Biochemist: A phenylalanine stands out at this site, in a helical stretch of an Smr domain-containing protein from Burkholderiales. Our binder is a nanobody, and both chains are numbered sequentially, with no antibody scheme.

The target: MLQALSDEIDVESLLDTDETLSFRRDTISLEVVRKLRRGHWSLQAQLDLHGLRRDGAREALGHFISDSARLGLRCVRVIHGKGHGSPGREPVLKGRVRRWLVQKQEVLAFVQARASDGGTGALIVLLNSP

The starting nanobody: QVQLQESGGGLVQAGGSLRLSCAASGRTFENYVMAWFRQTPGKEREFVAAIIGIAGGTLYADSVKGRLTISRGNAKNTVSLQMNVLKPDDTAVYYCAAERVGSGLDFAYWGQGTQVTVSS

A model of the two together, with the target as the first chain:
């Protein structure tokens, strides 16, 4: 069954108070999040969404997460840009990527990237690969 | 049923650049992993880079990160490998490969290869 992403999901209350953009499933300990933040898992693949329009970015992210999980990848980087320099001053993808990621069952956790891995312009995502 | 043809190889001085291209025919690649491998004589083929599905996420071998970039070409059935800051160790035959997503990284479709030679 294909799972469509939505901009209308009500998970924003779980995410919008954390400047560091972290998320974890109930079964994932805070220790796993700390390991992810420190780079415990190697980055196996990346997707660059900056410059894409909202709908195109949403579709690309959904496919990338599903395909990466099917390939058995555990840790990937999603580059969304920093929000400044977006057309018309709107923060284009920064908050939306977080909302889209929590909708994918394959996503176990994510954190903001370290400066060396893209900083506030990227998320490091831990996947539940089959 | 998938046919792959590489181009862009040649001789280049160390520190230089080349751009390889791979044209695919026979099927659309929306659900495929497209990859580059390389091989030196007497050694097994080595994974270099891949681009995944229609989303175009990328994966690189550690030995090439930061120097080589895989991308879709201007036609939807092409992939390119931009090779910068080339080293003599990059000398190899470069192969384009493809496989459906979900079949893992056991590639069934291969091009004929293009020679890259990096002189010191």
């Amino acid at each position: 069954m294909l799972q469509a992403l939505s901009d209308e999901i009500d998970v924003e209350s779980l995410l919008d108070t954390d400047e560091t953009l972290s998320f974890r499933r109930d079964t994932i300990s805070l220790e796993v999040v700390r390991k992810l933040r420190r780079g415990h898992w190697s980055l196996q693949a990346q997707l660059d969404l900056h410059g894409l329009r909202r709908d195109g970015a949403r579709e690309a992210l959904g496919h990338f997460i599903s395909d990466s999980a099917r390939l058995g990848l555990r840790c990937v980087r999603v580059i969304h840009g920093k929000g400044h320099g977006s057309p018309g001053r709107e923060p284009v993808l920064k908050g939306r990527v977080r909302r889209w990621l929590v909708q994918k069952q394959e996503v176990l956790a994510f954190v903001q990237a370290r400066a060396s891995d893209g900083g506030t312009g990227a998320l490091i995502v831990l996947l539940n690969s089959p | 049923q998938v046919q792959l043809q590489e181009s862009g190889g040649g001789l280049v001085q160390a520190g230089g650049s080349l751009r390889l291209s791979c044209a695919a025919s026979g099927r659309t690649f929306e659900n495929y992993v497209m990859a580059w491998f390389r091989q030196t004589p007497g050694k097994e083929r080595e994974f270099v880079a891949a681009i995944i599905g229609i989303a175009g996420g990328t994966l690189y071998a550690d030995s090439v990160k930061g120097r080589l970039t895989i991308s879709r070409g201007n036609a939807k059935n092409t992939v390119s490998l931009q090779m910068n800051v080339l080293k003599p160790d990059d000398t190899a035959v470069y192969y384009c490969a493809a496989e459906r997503v979900g079949s893992g990284l056991d590639f069934a479709y291969w091009g004929q290869g293009t020679q890259v030679t990096v002189s010191s």

Structural biologist: That residue is the target's F64. The structures and binding effects here are all computed, not measured, and may be mistaken.

Biochemist: The first step is V101T in the nanobody's CDR3, where valine rests against target D67 and R70. Is it harmful or helpful to the complex?

Structural biologist: Very harmful, by prediction, and no reliable pose emerges. Threonine swaps a methyl for a hydroxyl, so the starting design may depend on that small nonpolar contact.

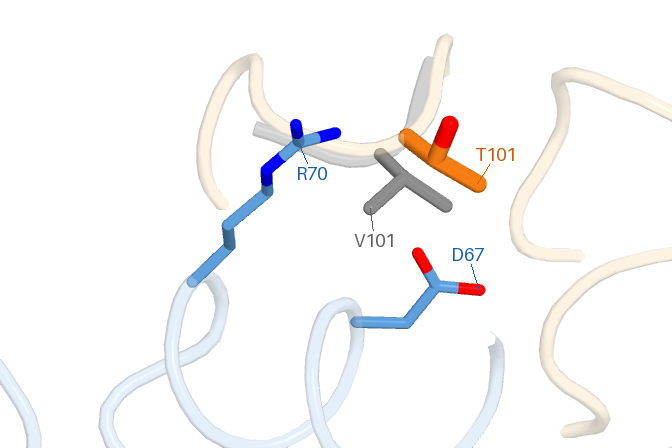
V101T laid onto the earlier pose beside target D67 and R70, with the old side chain gray, the new one orange and target residues blue. The close-ups each come from a single predicted structure, whose polar contacts are dashed; the text follows the consensus of the predictions, so the two can differ.

Biochemist: Could V101R, replacing that same valine, give a tighter hold?

Structural biologist: No, a looser hold is predicted, again without a trustworthy pose. Arginine could in principle pair with target D67, but its length and the like charge of target R70 may work against it.

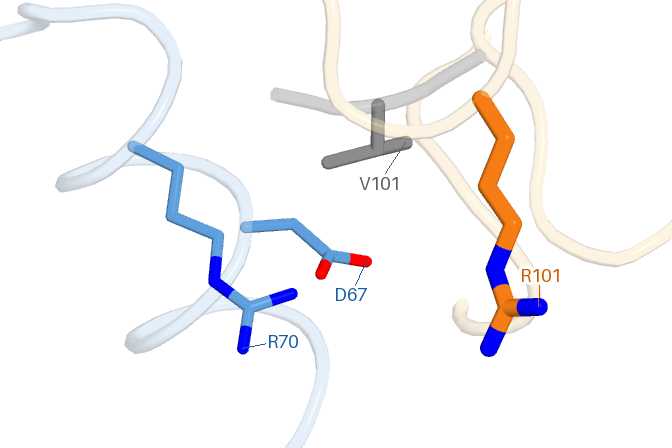
V101R laid onto the earlier pose near target D67 and R70.

Biochemist: Binder T58 in CDR2 hydrogen-bonds to target Q46, backbone to backbone, and binder G104 grazes target L71. With T58S and G104D, which way would binding move?

Structural biologist: Sharply downward, most likely, and the binder's placement becomes uncertain. Serine may support the strand pairing less well, or aspartate may be unwelcome near a leucine; the pair doesn't separate them.

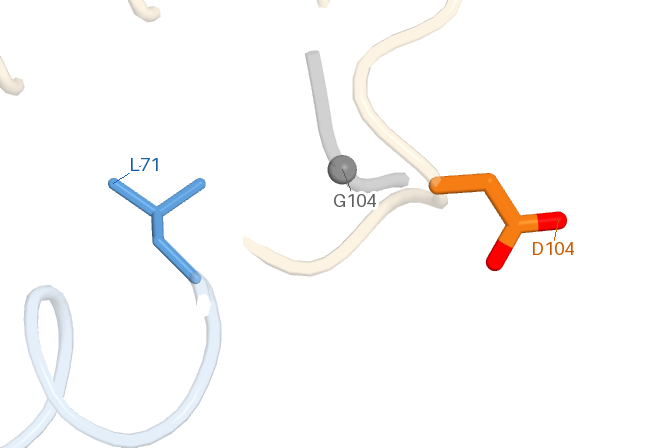
G104D laid onto the earlier pose near target L71.

Biochemist: Binder L59 in CDR2 lies against target Q44, A45 and L73. Does L59I harm or help?

Structural biologist: It is predicted to help, and becomes the best design so far. Isoleucine keeps target Q44 and A45 but loses L73, while binder V101 gains target L71. Its branching may suit the extended backbone here and settle the binder slightly differently.

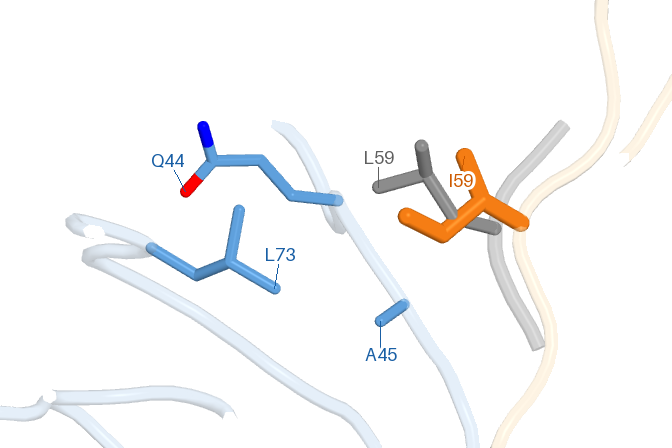
L59I with target Q44, A45 and L73.

Biochemist: Binder G56 in CDR2 just brushes target L47. Could G56W tighten the hold?

Structural biologist: No, the modelled hold is much looser. Tryptophan reaches target E59, A60 and H63, but binder I54 loses H63, and binder A55 loses A60 and F64. The big ring seems to displace its neighbours from the helix.

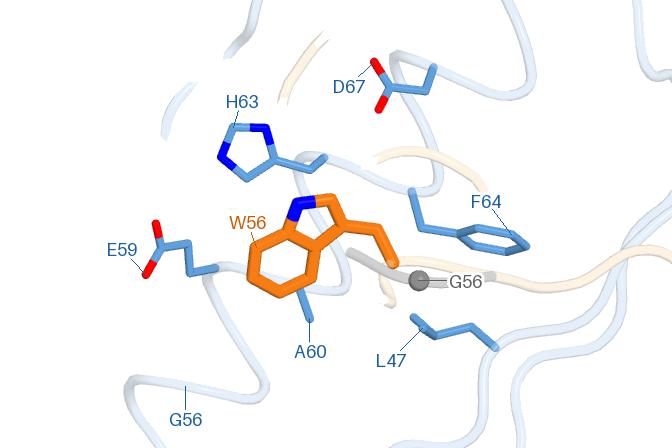
Binder G56W with target residues including L47, E59, A60, H63 and F64.

Biochemist: In CDR2, binder I54 meets target H63, and binder I59 meets target Q44 and A45. If the best design so far acquires I54F and I59L, where does binding go?

Structural biologist: Far downward, the prediction says. Phenylalanine keeps target H63 and adds E59, and leucine keeps Q44 and A45, but binder V101 loses target L71. Undoing the earlier gain probably costs something, though the ring's share is unknown.

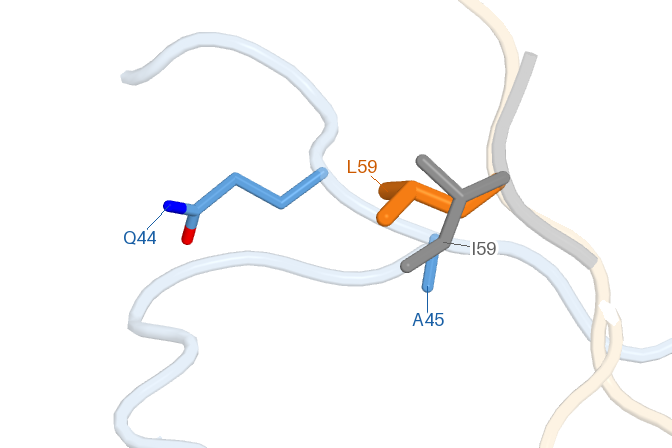
I59L with target Q44 and A45.

Biochemist: Binder V33 in CDR1 sits against target L71. Is V33Y harmful or helpful?

Structural biologist: Strongly harmful in the model. Tyrosine still touches target L71, but binder V101 loses both D67 and L71 on the target. The larger ring probably crowds CDR3 off the helix.

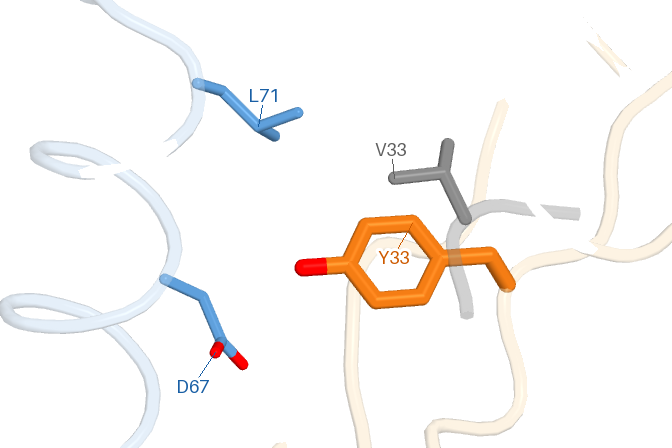
V33Y with target D67 and L71.

Biochemist: Binder T58 has its backbone bond to target Q46, and binder G102 in CDR3 skims target R70. Could T58A with G102S grip more tightly?

Structural biologist: No, a far weaker grip is expected, with no dependable pose. Alanine favors strands less than threonine does, and losing glycine restricts a loop. Either might matter.

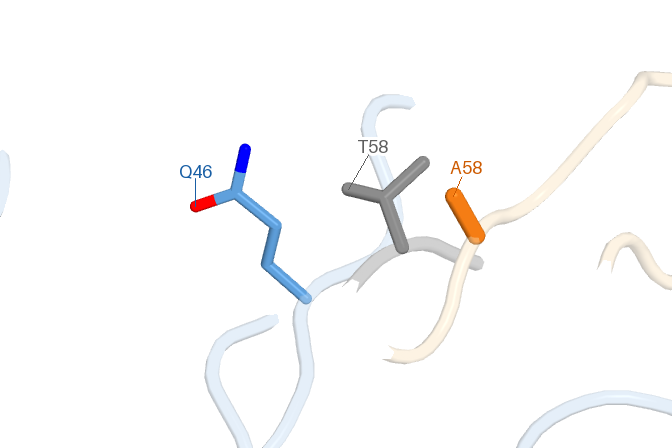
T58A beside target Q46.

Biochemist: Suppose T58Y, at that link to target Q46, comes with G104L, at the glycine near target L71. Which direction would binding take?

Structural biologist: Steeply downward, most likely, and the complex finds no convincing arrangement. Both replacements add bulk, and leucine may not fit the CDR3 loop, but neither is tested alone.

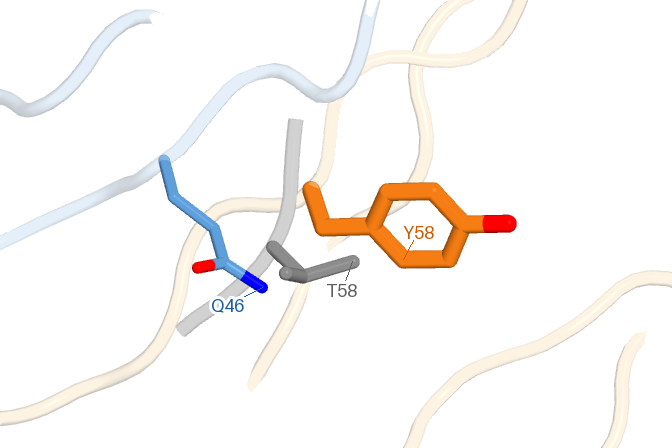
T58Y beside target Q46.

Biochemist: In CDR2, binder I52 contacts target D67 and L71, and binder A55 contacts target A60, H63 and F64. Are I52M and A55S harmful or helpful?

Structural biologist: Helpful, as computed, and both join the best design so far. Methionine shifts to target F64 and S68, while serine keeps alanine's partners. A flexible sulfur-bearing chain often suits an aromatic ring, which may explain the gain, but the credit belongs to the pair.

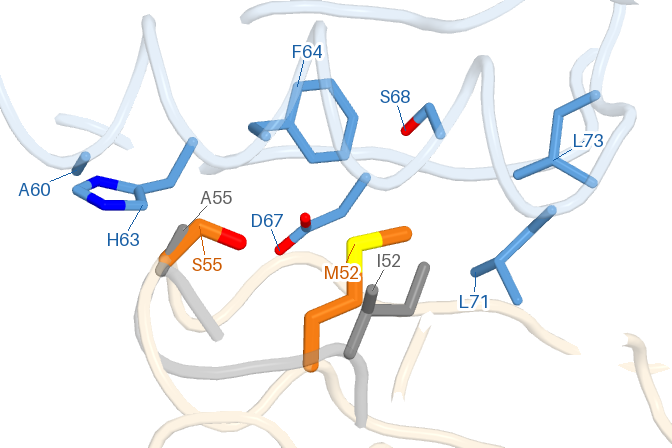
I52M and A55S with target A60, H63, F64, D67, S68 and L71.

Biochemist: Binder V33 leans on target L71, and binder G57 in CDR2 lightly touches target Q46, L47 and F64. Could V33W and G57A strengthen the hold?

Structural biologist: No, the predicted hold is far looser, and the pose is unresolved. Tryptophan may crowd the helix as tyrosine seems to, and even a methyl at 57 might be cramped.

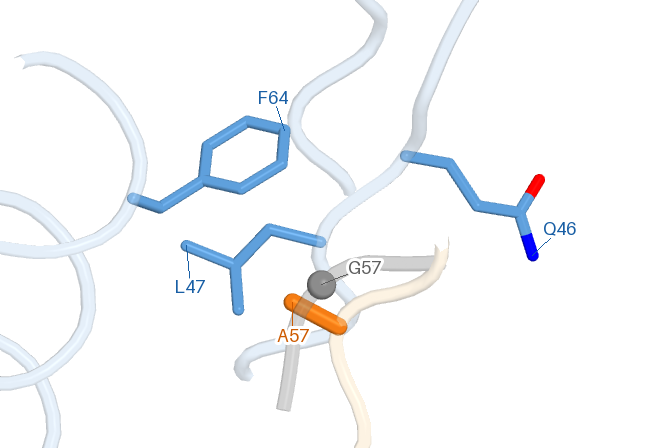
G57A with target Q46, L47 and F64.

Biochemist: Binder I59 now touches target A45 and L73, and binder G102 only skirts target R70. With I59M and G102R, which way would binding move?

Structural biologist: Upward, most likely, so both are carried forward. Methionine keeps target A45 and L73, arginine merely grazes target R70 and L71, and binder M52 loses target S68. Methionine may fit that nonpolar patch better, but the contacts don't really explain the gain.

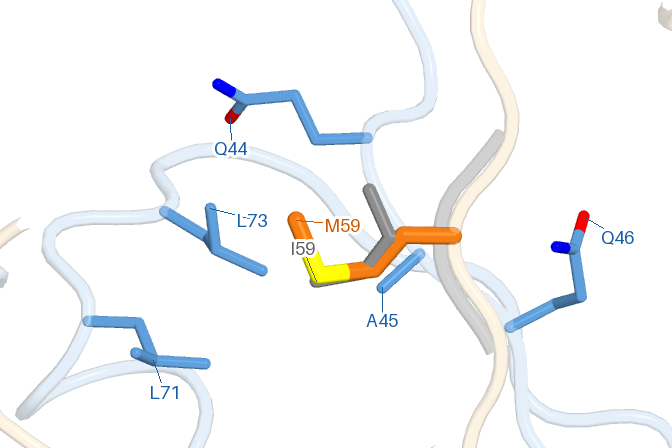
I59M with target Q44, A45, Q46, L71 and L73.

Biochemist: Binder T58 now bonds to target Q46 through both backbone and side chain, and binder V101 contacts target D67, R70 and L71. Do T58Y and V101E harm or help?

Structural biologist: Neither; the pair is predicted to be roughly neutral and isn't kept. Tyrosine retains the backbone pairing and lies against target Q46, trading away the other hydrogen bonds. Glutamate makes no lasting contact, but the backbone of binder R102 gains a bond to target R70. That may compensate, so neither old side chain looks indispensable in this design.

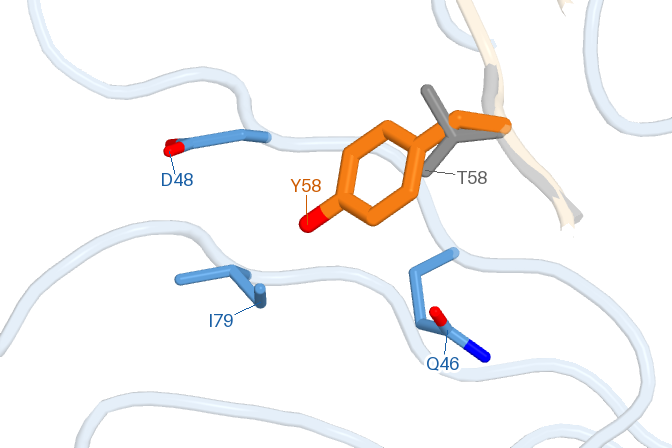
T58Y with target Q46, D48 and I79.

Biochemist: Binder G104 has no persistent target contact at this stage. Could G104S give a tighter hold?

Structural biologist: No, the computed hold stays similar, and glycine remains. Serine also stays clear of the target, so a small side chain seems to be tolerated there.

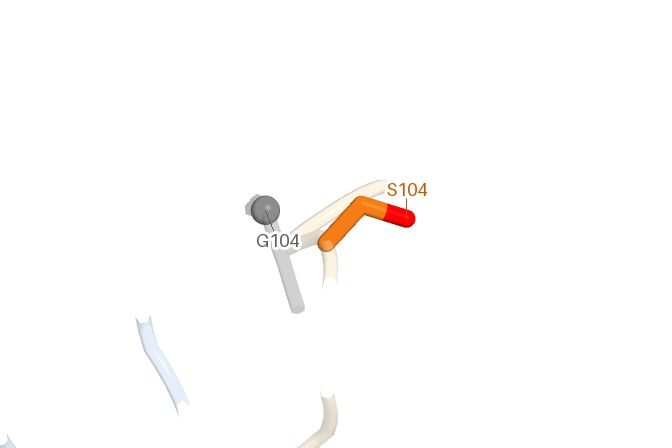
G104S, with no target residue close enough to draw.

Biochemist: Binder M52 rests on target F64, and binder R102 brushes target R70 and L71. If the best design so far acquires M52K and R102Q, where would binding head?

Structural biologist: A long way down, most likely, with no credible pose. Burying lysine's charge beside a phenylalanine is a plausible cause, although glutamine's part isn't isolated.

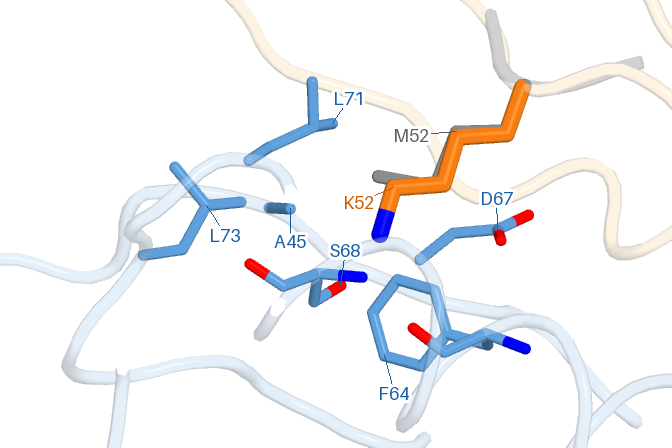
M52K laid onto the earlier pose among target residues including F64, D67, S68 and L71.

Biochemist: Is R102D, at that same light contact with target R70 and L71, harmful or helpful?

Structural biologist: Neither; it is about neutral in the prediction, and arginine stays. Aspartate forms no stable contact, even with target R70 nearby. Since reversing the charge changes so little, this side chain probably contributes little, which casts more suspicion on lysine in the previous step.

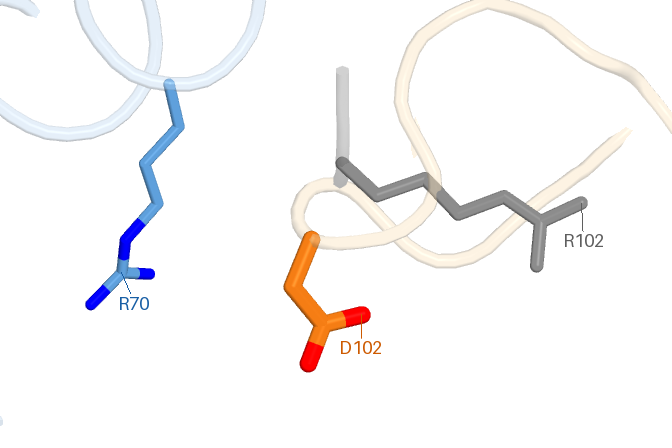
R102D near target R70.

Biochemist: Which design is best overall?

Structural biologist: The one carrying I52M, A55S, L59M and G102R. It is predicted to bind far better than the start, with a confidently modelled interface.

Its sequence: QVQLQESGGGLVQAGGSLRLSCAASGRTFENYVMAWFRQTPGKEREFVAAIMGISGGTMYADSVKGRLTISRGNAKNTVSLQMNVLKPDDTAVYYCAAERVRSGLDFAYWGQGTQVTVSS

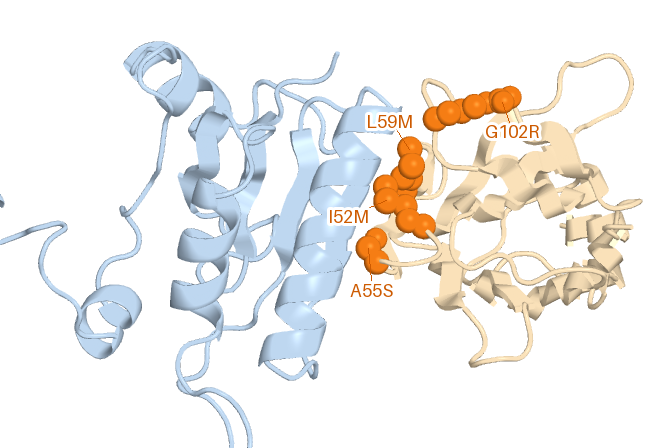
The whole final complex, with the target pale blue, the binder pale orange and side chains that differ from the start as orange spheres.

Biochemist: So what does this target want from a binder?

Structural biologist: The predictions favor a CDR2 that spans its strand and helix. Binder 58 pairs its backbone with target Q46, and threonine adds side-chain bonding, though tyrosine can keep the pairing. Methionine at 59 covers target A45 and L73. Along the helix, the favored set is methionine at 52 against target F64, isoleucine at 54 against H63, and a small residue at 55 against A60, H63 and F64.

In CDR3, binder V101 meets target D67, R70 and L71, binder S103 bonds backbone to backbone with target R70, and binder L105 rests on target L71. Valine is the safest choice at 101, although the improved design tolerates glutamate alongside T58Y. Position 102 accepts either charge, and 104 accepts glycine or serine.

The predictions argue against large aromatic rings at binder 33 and 56, which seem to cost neighbouring residues their contacts. Less certainly, because they come only in pairs, they also discourage lysine at 52, phenylalanine at 54, alanine at 57, serine or alanine at 58, and aspartate or leucine at 104.